Client: A glutamate sits beside an arginine where a helix gives way to a loop on KdsC, the 3-deoxy-D-manno-octulosonate 8-phosphate phosphatase from Pseudomonadota. What does that surface want from a nanobody?

The target is: MPYNPLDTLPAEVRTRASRIRLACFDVDGTLTDGQLYYDHLGNESKAYFVQDGLGLKLIQRHGIVPVIITARDSASAARRGADLKIQTHVGVRDKLALLNQLCQREGIALDQVAFIGDDLPDITCLRVVGLAVAPADAHPWVAQSVHWQTPAGGGRGAARQLCDVLLAAGGHLEDVLAGVQP

The starting nanobody is: QVQLVESGGGMVQPGGSLRLSCAASGFTFSETAMHWVRRAPGKGPEWVSTISGSGRNTYYADSVKGRFTISRDNAKNTLYLQMNSLKPEDTALYYCAKHGGSGIGDVDGLEYWGQGTQVTVSS

Computed backbone of the complex, before any changes:
């Protein structure tokens, strides 16, 4: 049988996923594996997973607003978001305040927001959103606070798996597969 | 101070069309989702439509899909509702509302409402 993102999800998680109109993605430990590479000049680099990028674009095409959010003032996150043409917020001191602003702009409530993050700075958002998600390798205190922990780790497809679930729960899976014709 | 002023209502025969306008002031219009809500005689408020701050995302109640179109002009701070193929069931007082934290379709969390403009659809 073909891959179906919903097959292993509890019914409650599927229901939550079906309500989502905006999905927030933390960067370090979510879109990346959480490693920071410093050179001798103090320049920081990190690696992004290509399949996550397509996932973000696919939910965007199907009416789910993707947002990249990070507390770090990260030039690479800003560049990644620009290349994908996806709304990106770097240097965010208060992620919950930003979520409320995004809800104001989009006309939604927090229970229509999905948030995926891996560590304690994400907890205030994870506690209030409609679908709280953590990668497989998230810190245990975060993992125990979410509705769903992805099978894949950060920077290894965790974000892609959330996108797949949102597309399937929103009834878009057939359209996505039909739309990949060259 | 937030102000919302609806206009464009009137009487129309079934199958007719009307375009409602809402002039907005007192807040950053382009950063705020806007809603149309209606109240039929003797009934509570019913959500009609929502548009995001940029205008990029629109949502409609099932009862109006395909007949009503929400739009906005952020340069003029104005919200619109184009109503086509009007039915007697569309008779109501129509309000524009500023988003206040509720989910799409939930009227209880809408923060500010205008005074409304009457739409009457009858033979």
């Amino acid at each position: 049988m073909p891959y179906n993102p919903l097959d292993t999800l509890p019914a409650e998680v599927r229901t939550r996923a079906s309500r989502i109109r905006l999905a927030c993605f933390d960067v370090d430990g979510t879109l990346t594996d959480g490693q920071l590479y410093y050179d001798h000049l103090g320049n920081e680099s990190k690696a992004y997973f290509v399949q996550d990028g397509l996932g973000l674009k696919l939910i965007q095409r199907h009416g789910i607003v993707p947002v990249i959010i990070t507390a770090r003032d990260s030039a690479s996150a800003a560049r990644r978001g620009a290349d994908l043409k996806i709304q990106t917020h770097v240097g965010v001191r208060d992620k919950l305040a930003l979520l409320n602003q995004l809800c104001q702009r989009e006309g939604i409530a927090l229970d229509q927001v999905a948030f995926i993050g891996d560590d304690l700075p994400d907890i205030t958002c994870l506690r209030v959103v409609g679908l709280a998600v953590a990668p497989a390798d998230a810190h245990p205190w975060v993992a125990q606070s979410v509705h769903w922990q992805t099978p894949a780790g950060g920077g290894r497809g965790a974000a892609r798996q959330l996108c797949d679930v949102l597309l399937a729960a929103g009834g878009h899976l057939e359209d996505v597969l039909a739309g990949v014709q060259p | 101070q937030v102000q919302l002023v609806e206009s464009g209502g009137g009487m129309v025969q079934p199958g007719g069309s009307l375009r409602l306008s809402c002039a907005a002031s007192g807040f950053t219009f382009s950063e705020t989702a806007m809603h149309w809500v209606r109240r039929a005689p003797g009934k509570g408020p019913e959500w009609v439509s929502t548009i995001s701050g940029s205008g990029r995302n629109t949502y409609y109640a099932d009862s109006v899909k395909g007949r009503f179109t929400i739009s906005r002009d952020n340069a003029k701070n104005t919200l619109y509702l184009q109503m086509n193929s009007l039915k007697p069931e569309d008779t109501a007082l129509y309000y524009c509302a500023k988003h206040g934290g509720s989910g799409i379709g939930d009227v209880d969390g809408l923060e500010y409402w205008g005074q409304g403009t009457q739409v009457t659809v009858s033979s």

Consultant: Every structure here is computed, and every change in binding is a model's judgment of the interface, with nothing measured. Numbering runs sequentially along each chain, without an antibody scheme. Each mutant is compared with the baseline, the best design so far.

Client: Take S52H, in the binder's CDR2. What does Ser52 touch?

Consultant: The starting design has no reliable placement on the target, so I can't assign it contacts. The mutation is predicted to be damaging. With the larger histidine, the placement remains uncertain.

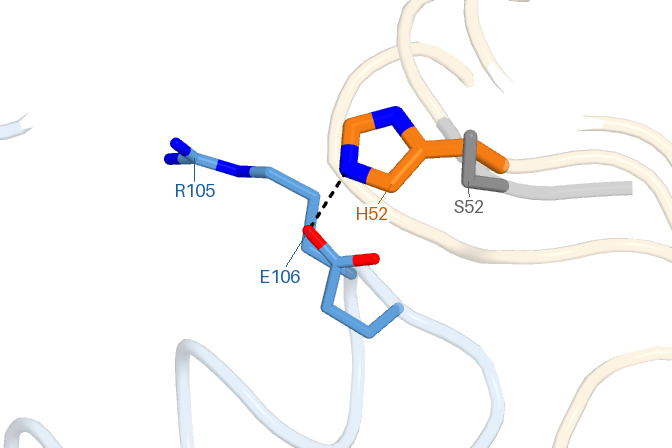
S52H with target Arg105 and Glu106, showing the old side chain in gray, the new one in orange and target residues in blue. Dashes in these pictures mark polar contacts in a single prediction; the description keeps to bonds found in a majority of the models.

Client: What about I104D, in CDR3?

Consultant: Binder Ile104 likewise has no known partner. Trading its hydrophobic side chain for a negative charge is predicted to be damaging, and there are no dependable contacts to explain why.

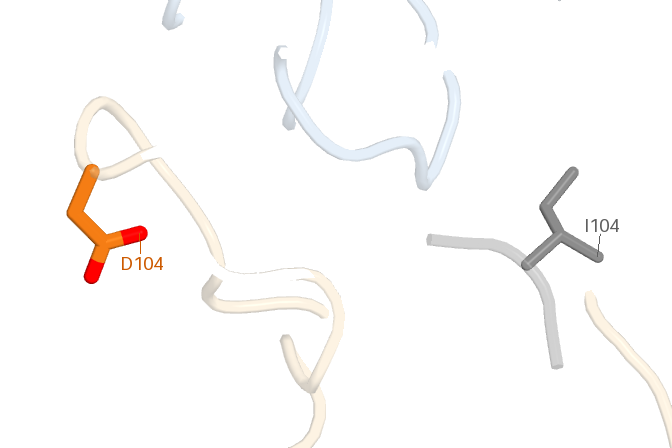
I104D, with the old binder laid onto the new pose and no target residue close enough to draw.

Client: And H99P, also in CDR3?

Consultant: The partners of binder His99 are undefined in this baseline. Proline is predicted to be damaging. It restricts the backbone and removes an amide hydrogen, but with the complex unsettled, that explanation is a guess.

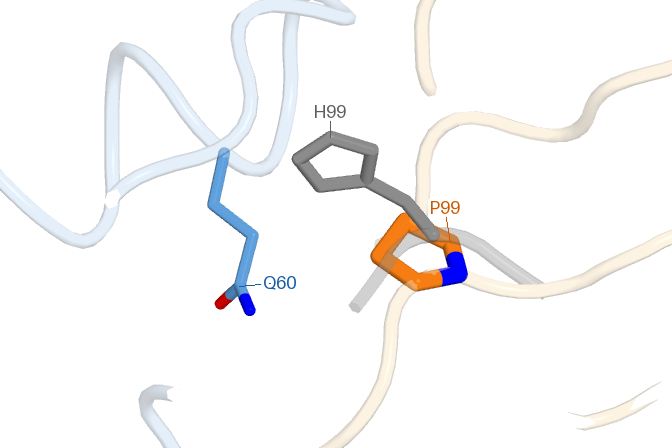
H99P with target Gln60, the old binder laid onto the new pose.

Client: How does H99G do, replacing the same histidine?

Consultant: It too is predicted to be damaging, and no clear pose emerges. Neither stiffening nor loosening the backbone helps, which may mean the histidine side chain itself is useful.

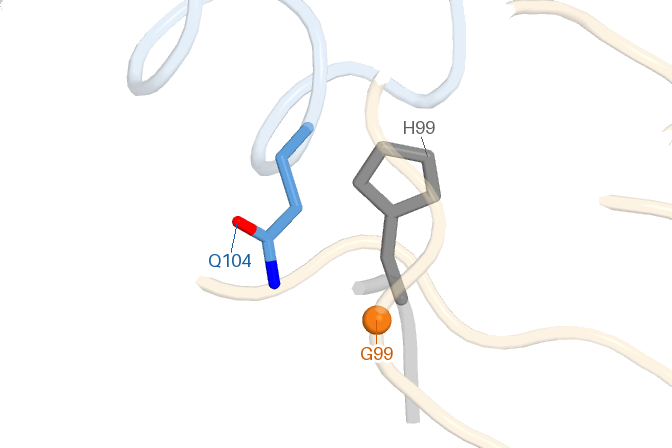
H99G with target Gln104, the old binder superimposed on the new pose.

Client: S102D puts an acid elsewhere in CDR3. What happens?

Consultant: Binder Ser102 has no assignable contact, and aspartate there is predicted to be damaging. The mutant finds no convincing position, so I can't blame a particular charge repulsion.

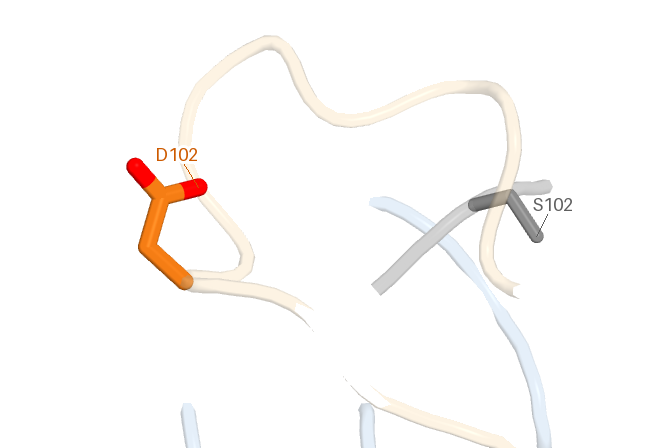
S102D, with the old binder laid onto the new pose and no target residue within drawing range.

Client: Suppose that serine becomes aromatic, with S102W.

Consultant: That is also predicted to be damaging. Tryptophan offers plenty of surface to bury, yet the binder still has no definite seat on the target.

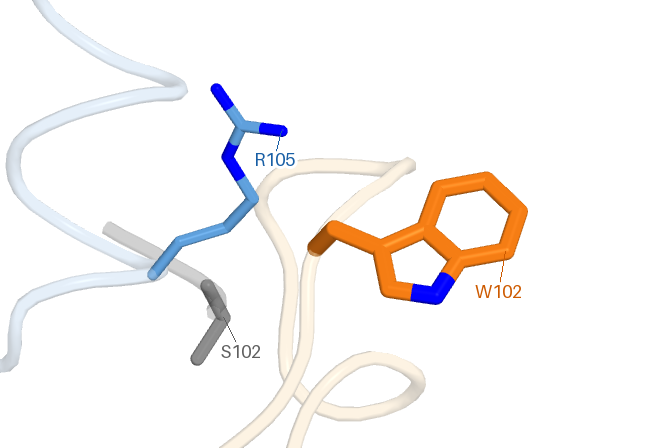
S102W with target Arg105, the old binder overlaid on the new pose.

Client: Back at the unplaced His99, what does H99E do?

Consultant: Glutamate is predicted to be damaging, like proline and glycine. The docking stays unresolved, so contacts offer no reason.

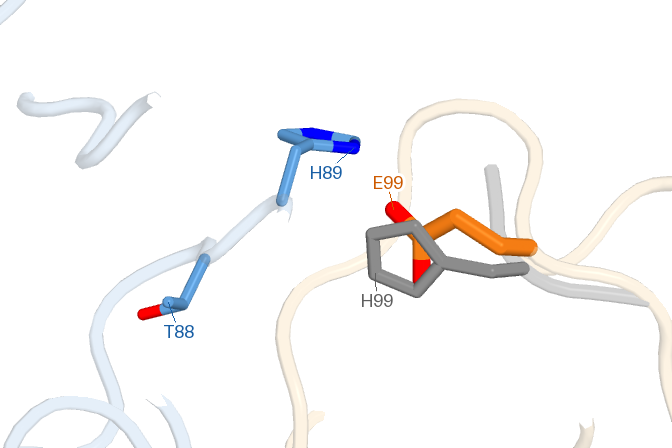
H99E with target Thr88 and His89, the old binder laid onto the new pose.

Client: What about T50Y, in CDR2?

Consultant: I can't name a partner for binder Thr50. Replacing this small, branched residue with tyrosine is predicted to be damaging, and the resulting arrangement is too doubtful to interpret.

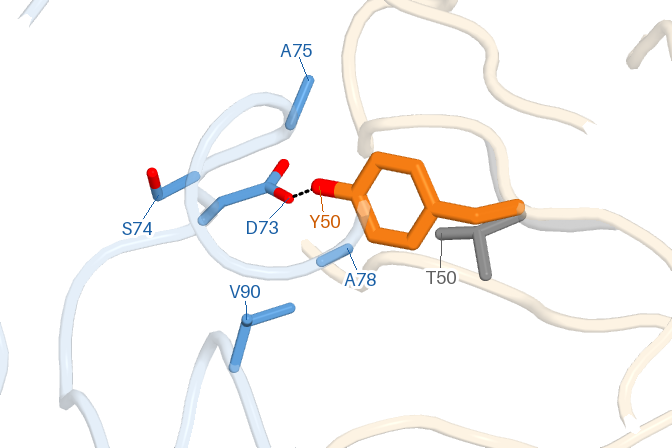
T50Y with target Asp73, Ser74, Ala75, Ala78 and Val90, the old binder laid onto the new pose.

Client: And N57W, further along CDR2?

Consultant: Binder Asn57 has no established contact in the starting design, which is still the baseline. The mutation is predicted to be damaging. The large ring brings no trustworthy interface.

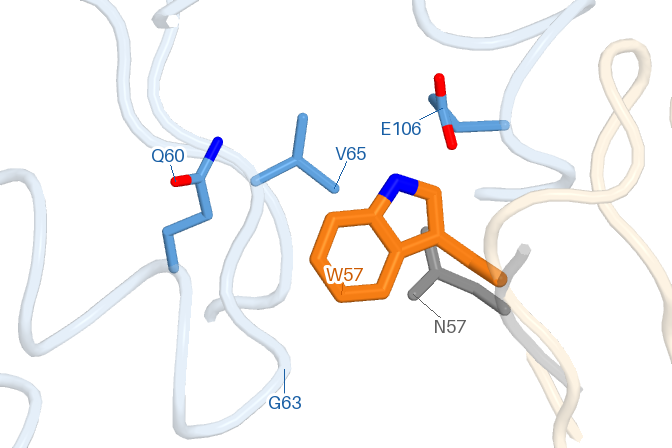
N57W with target Gln60, Gly63, Val65 and Glu106.

Client: How does N57R fare, replacing the same asparagine?

Consultant: It is predicted to be strongly advantageous and becomes the baseline. The binder now has a credible pose, with its Arg57 lying against target Val65 and forming a salt bridge with target Glu106, the glutamate at the helix end. Arginine probably suits this spot because its long hydrocarbon stem can cover the valine while its positive tip reaches the acid. Tryptophan has bulk but lacks that charge.

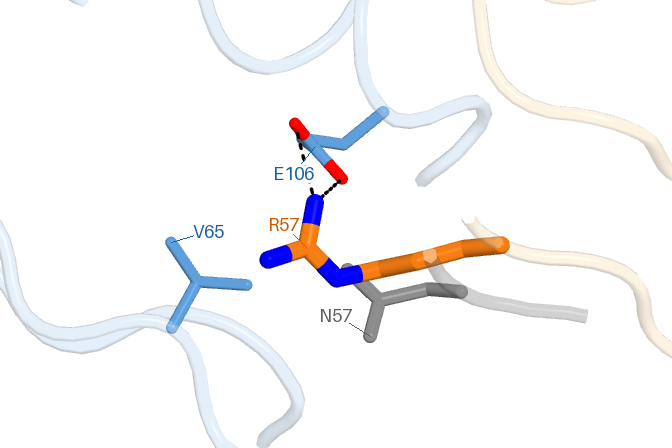
N57R with target Val65 and Glu106.

Client: With N57R in place, what does G103R do in CDR3?

Consultant: Binder Gly103 makes no consistent contact with the target. Arginine there is predicted to be advantageous, so the baseline becomes N57R/G103R. The new side chain rests against target loop residues Asp111 and Gln112 and forms a salt bridge with Asp111. It also comes near target Arg19, a like charge, but the added pairing and packing seem to outweigh any repulsion.

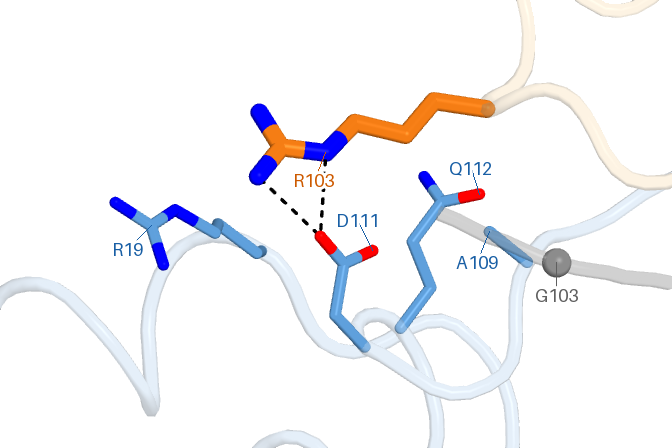
G103R with target Arg19, Ala109, Asp111 and Gln112, the old binder laid onto the new pose.

Client: What happens with R57N on that background?

Consultant: It removes the arginine that meets target Val65 and Glu106. The reversal is predicted to be damaging, so Arg57 stays. Asparagine manages a hydrogen bond to Glu106 but loses the salt bridge and the valine packing, which suggests that a short, neutral partner does only part of the job.

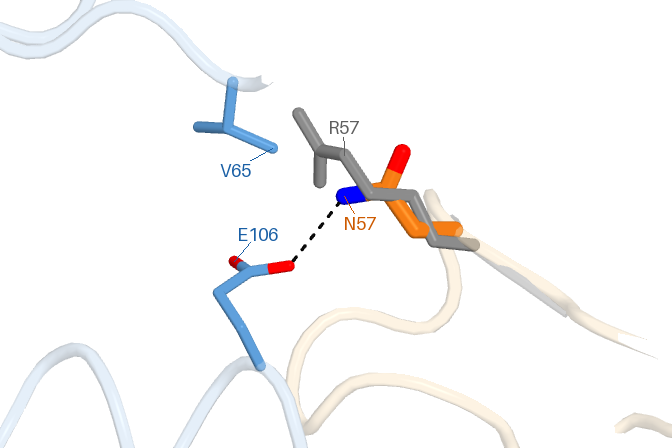
R57N with target Val65 and Glu106.

Client: And K98T, at the base of CDR3?

Consultant: Binder Lys98 only grazes target Gln104. Threonine is predicted to be severely damaging, and the binder no longer has a reliable placement. So slight a contact doesn't explain so large a loss. The lysine may instead support the shape of CDR3.

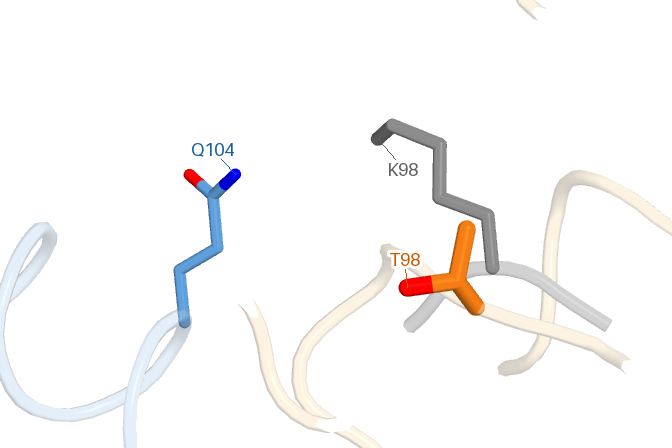
K98T with target Gln104.

Client: What does A33W do in CDR1?

Consultant: The backbone of binder Ala33 hydrogen-bonds to the backbone of target Gln104. This mutation is predicted to be highly damaging, leaving no well-defined complex. A backbone bond requires the chains to approach closely, and tryptophan is probably too large to allow that.

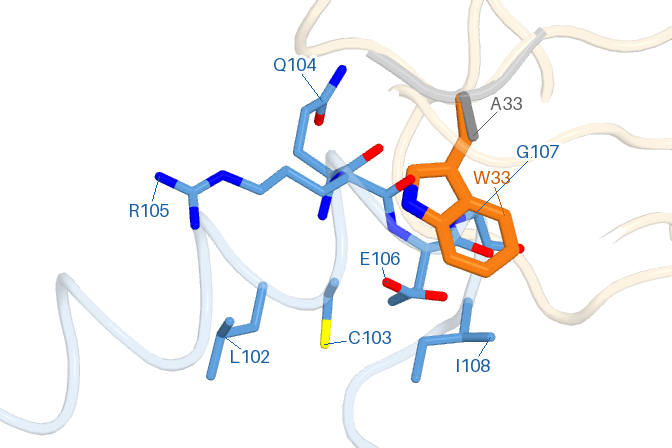
A33W with target Leu102 through Ile108, the mutant laid onto the earlier design's pose.

Client: How about H99F on the current baseline?

Consultant: Here binder His99 sits against target Gln104, Gly107 and Ile108, and hydrogen-bonds to the Ile108 backbone. Phenylalanine is predicted to be very damaging. It touches the same residues and adds target Cys103, but the hydrogen bond is gone. The likely lesson is that extra packing can't replace a ring nitrogen that satisfies a polar backbone group.

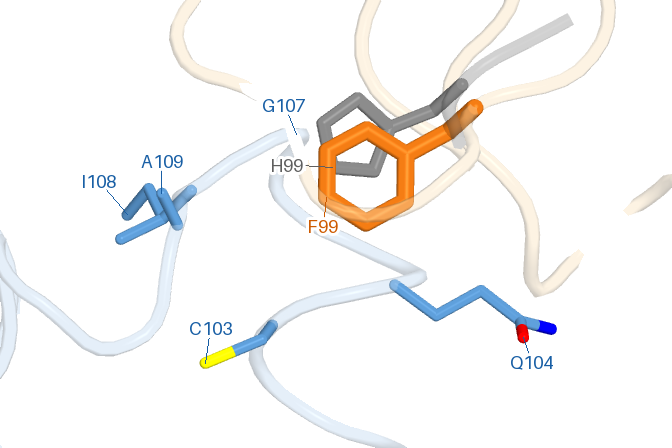
H99F with target Cys103, Gln104, Gly107, Ile108 and Ala109.

Client: And G53A, in CDR2?

Consultant: Binder Gly53 shares a backbone-to-backbone hydrogen bond with target Arg105. Alanine is predicted to be advantageous and joins the baseline. It keeps that bond and also nestles against Arg105. Its methyl group probably fills a small space without pushing the backbones apart.

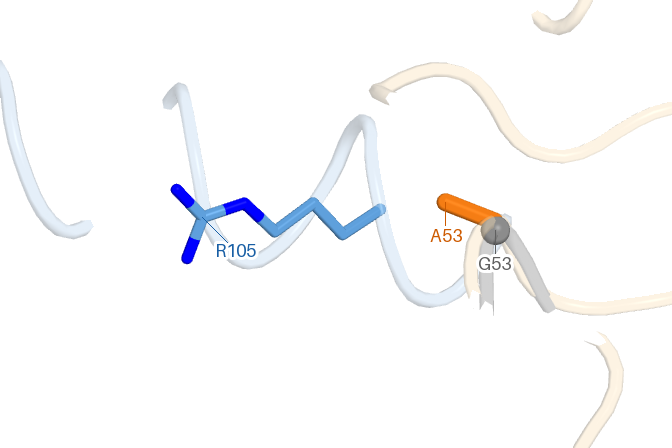
G53A with target Arg105.

Client: Which design comes out best overall?

Consultant: G53A/N57R/G103R does. Its predicted binding is far better than that of the start, and its modelled interface is well defined.

Its sequence is: QVQLVESGGGMVQPGGSLRLSCAASGFTFSETAMHWVRRAPGKGPEWVSTISASGRRTYYADSVKGRFTISRDNAKNTLYLQMNSLKPEDTALYYCAKHGGSRIGDVDGLEYWGQGTQVTVSS

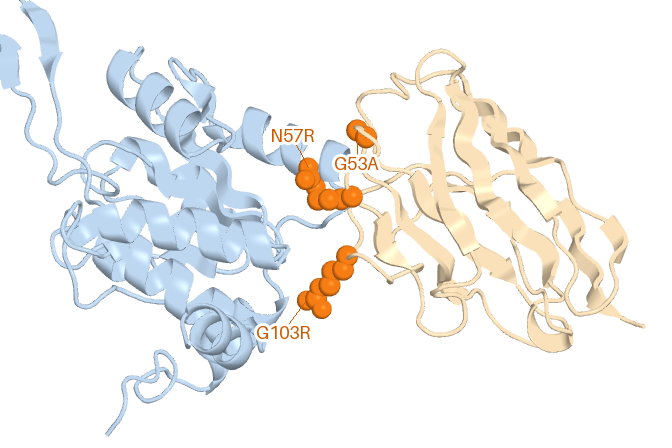
The whole final complex, with the target pale blue, the binder pale orange and the side chains that differ from the start as orange spheres.

Client: So what does this target want from a binder?

Consultant: The predictions favor long, positive side chains opposite its acids: binder Arg57 for target Glu106 and neighboring Val65, and binder Arg103 for target Asp111 and Gln112. Where the backbones meet, they favor small residues, with binder Ala33 at target Gln104 and binder Ala53 at target Arg105. At binder position 99 they favor histidine, which both packs and hydrogen-bonds to the target loop.

Other modelled contacts surround these, though their individual worth isn't isolated in this pose. Binder Glu31 forms a salt bridge with target Arg105, binder Tyr59 hydrogen-bonds to target Arg21, and binder Ser52 lies against target Glu106. Binder Ser102 pairs backbones with target Ala109, while binder Ile104 covers target Ile108 and makes a backbone hydrogen bond to target Gln112.

The predictions disfavor bulk at binder position 33, a shorter neutral residue at 57, a purely hydrophobic ring at 99, and threonine in place of Lys98. None of the aromatic or acidic mutations helps the unanchored start. What they favor is matched charge and modest added packing that leave the backbone hydrogen bonds intact.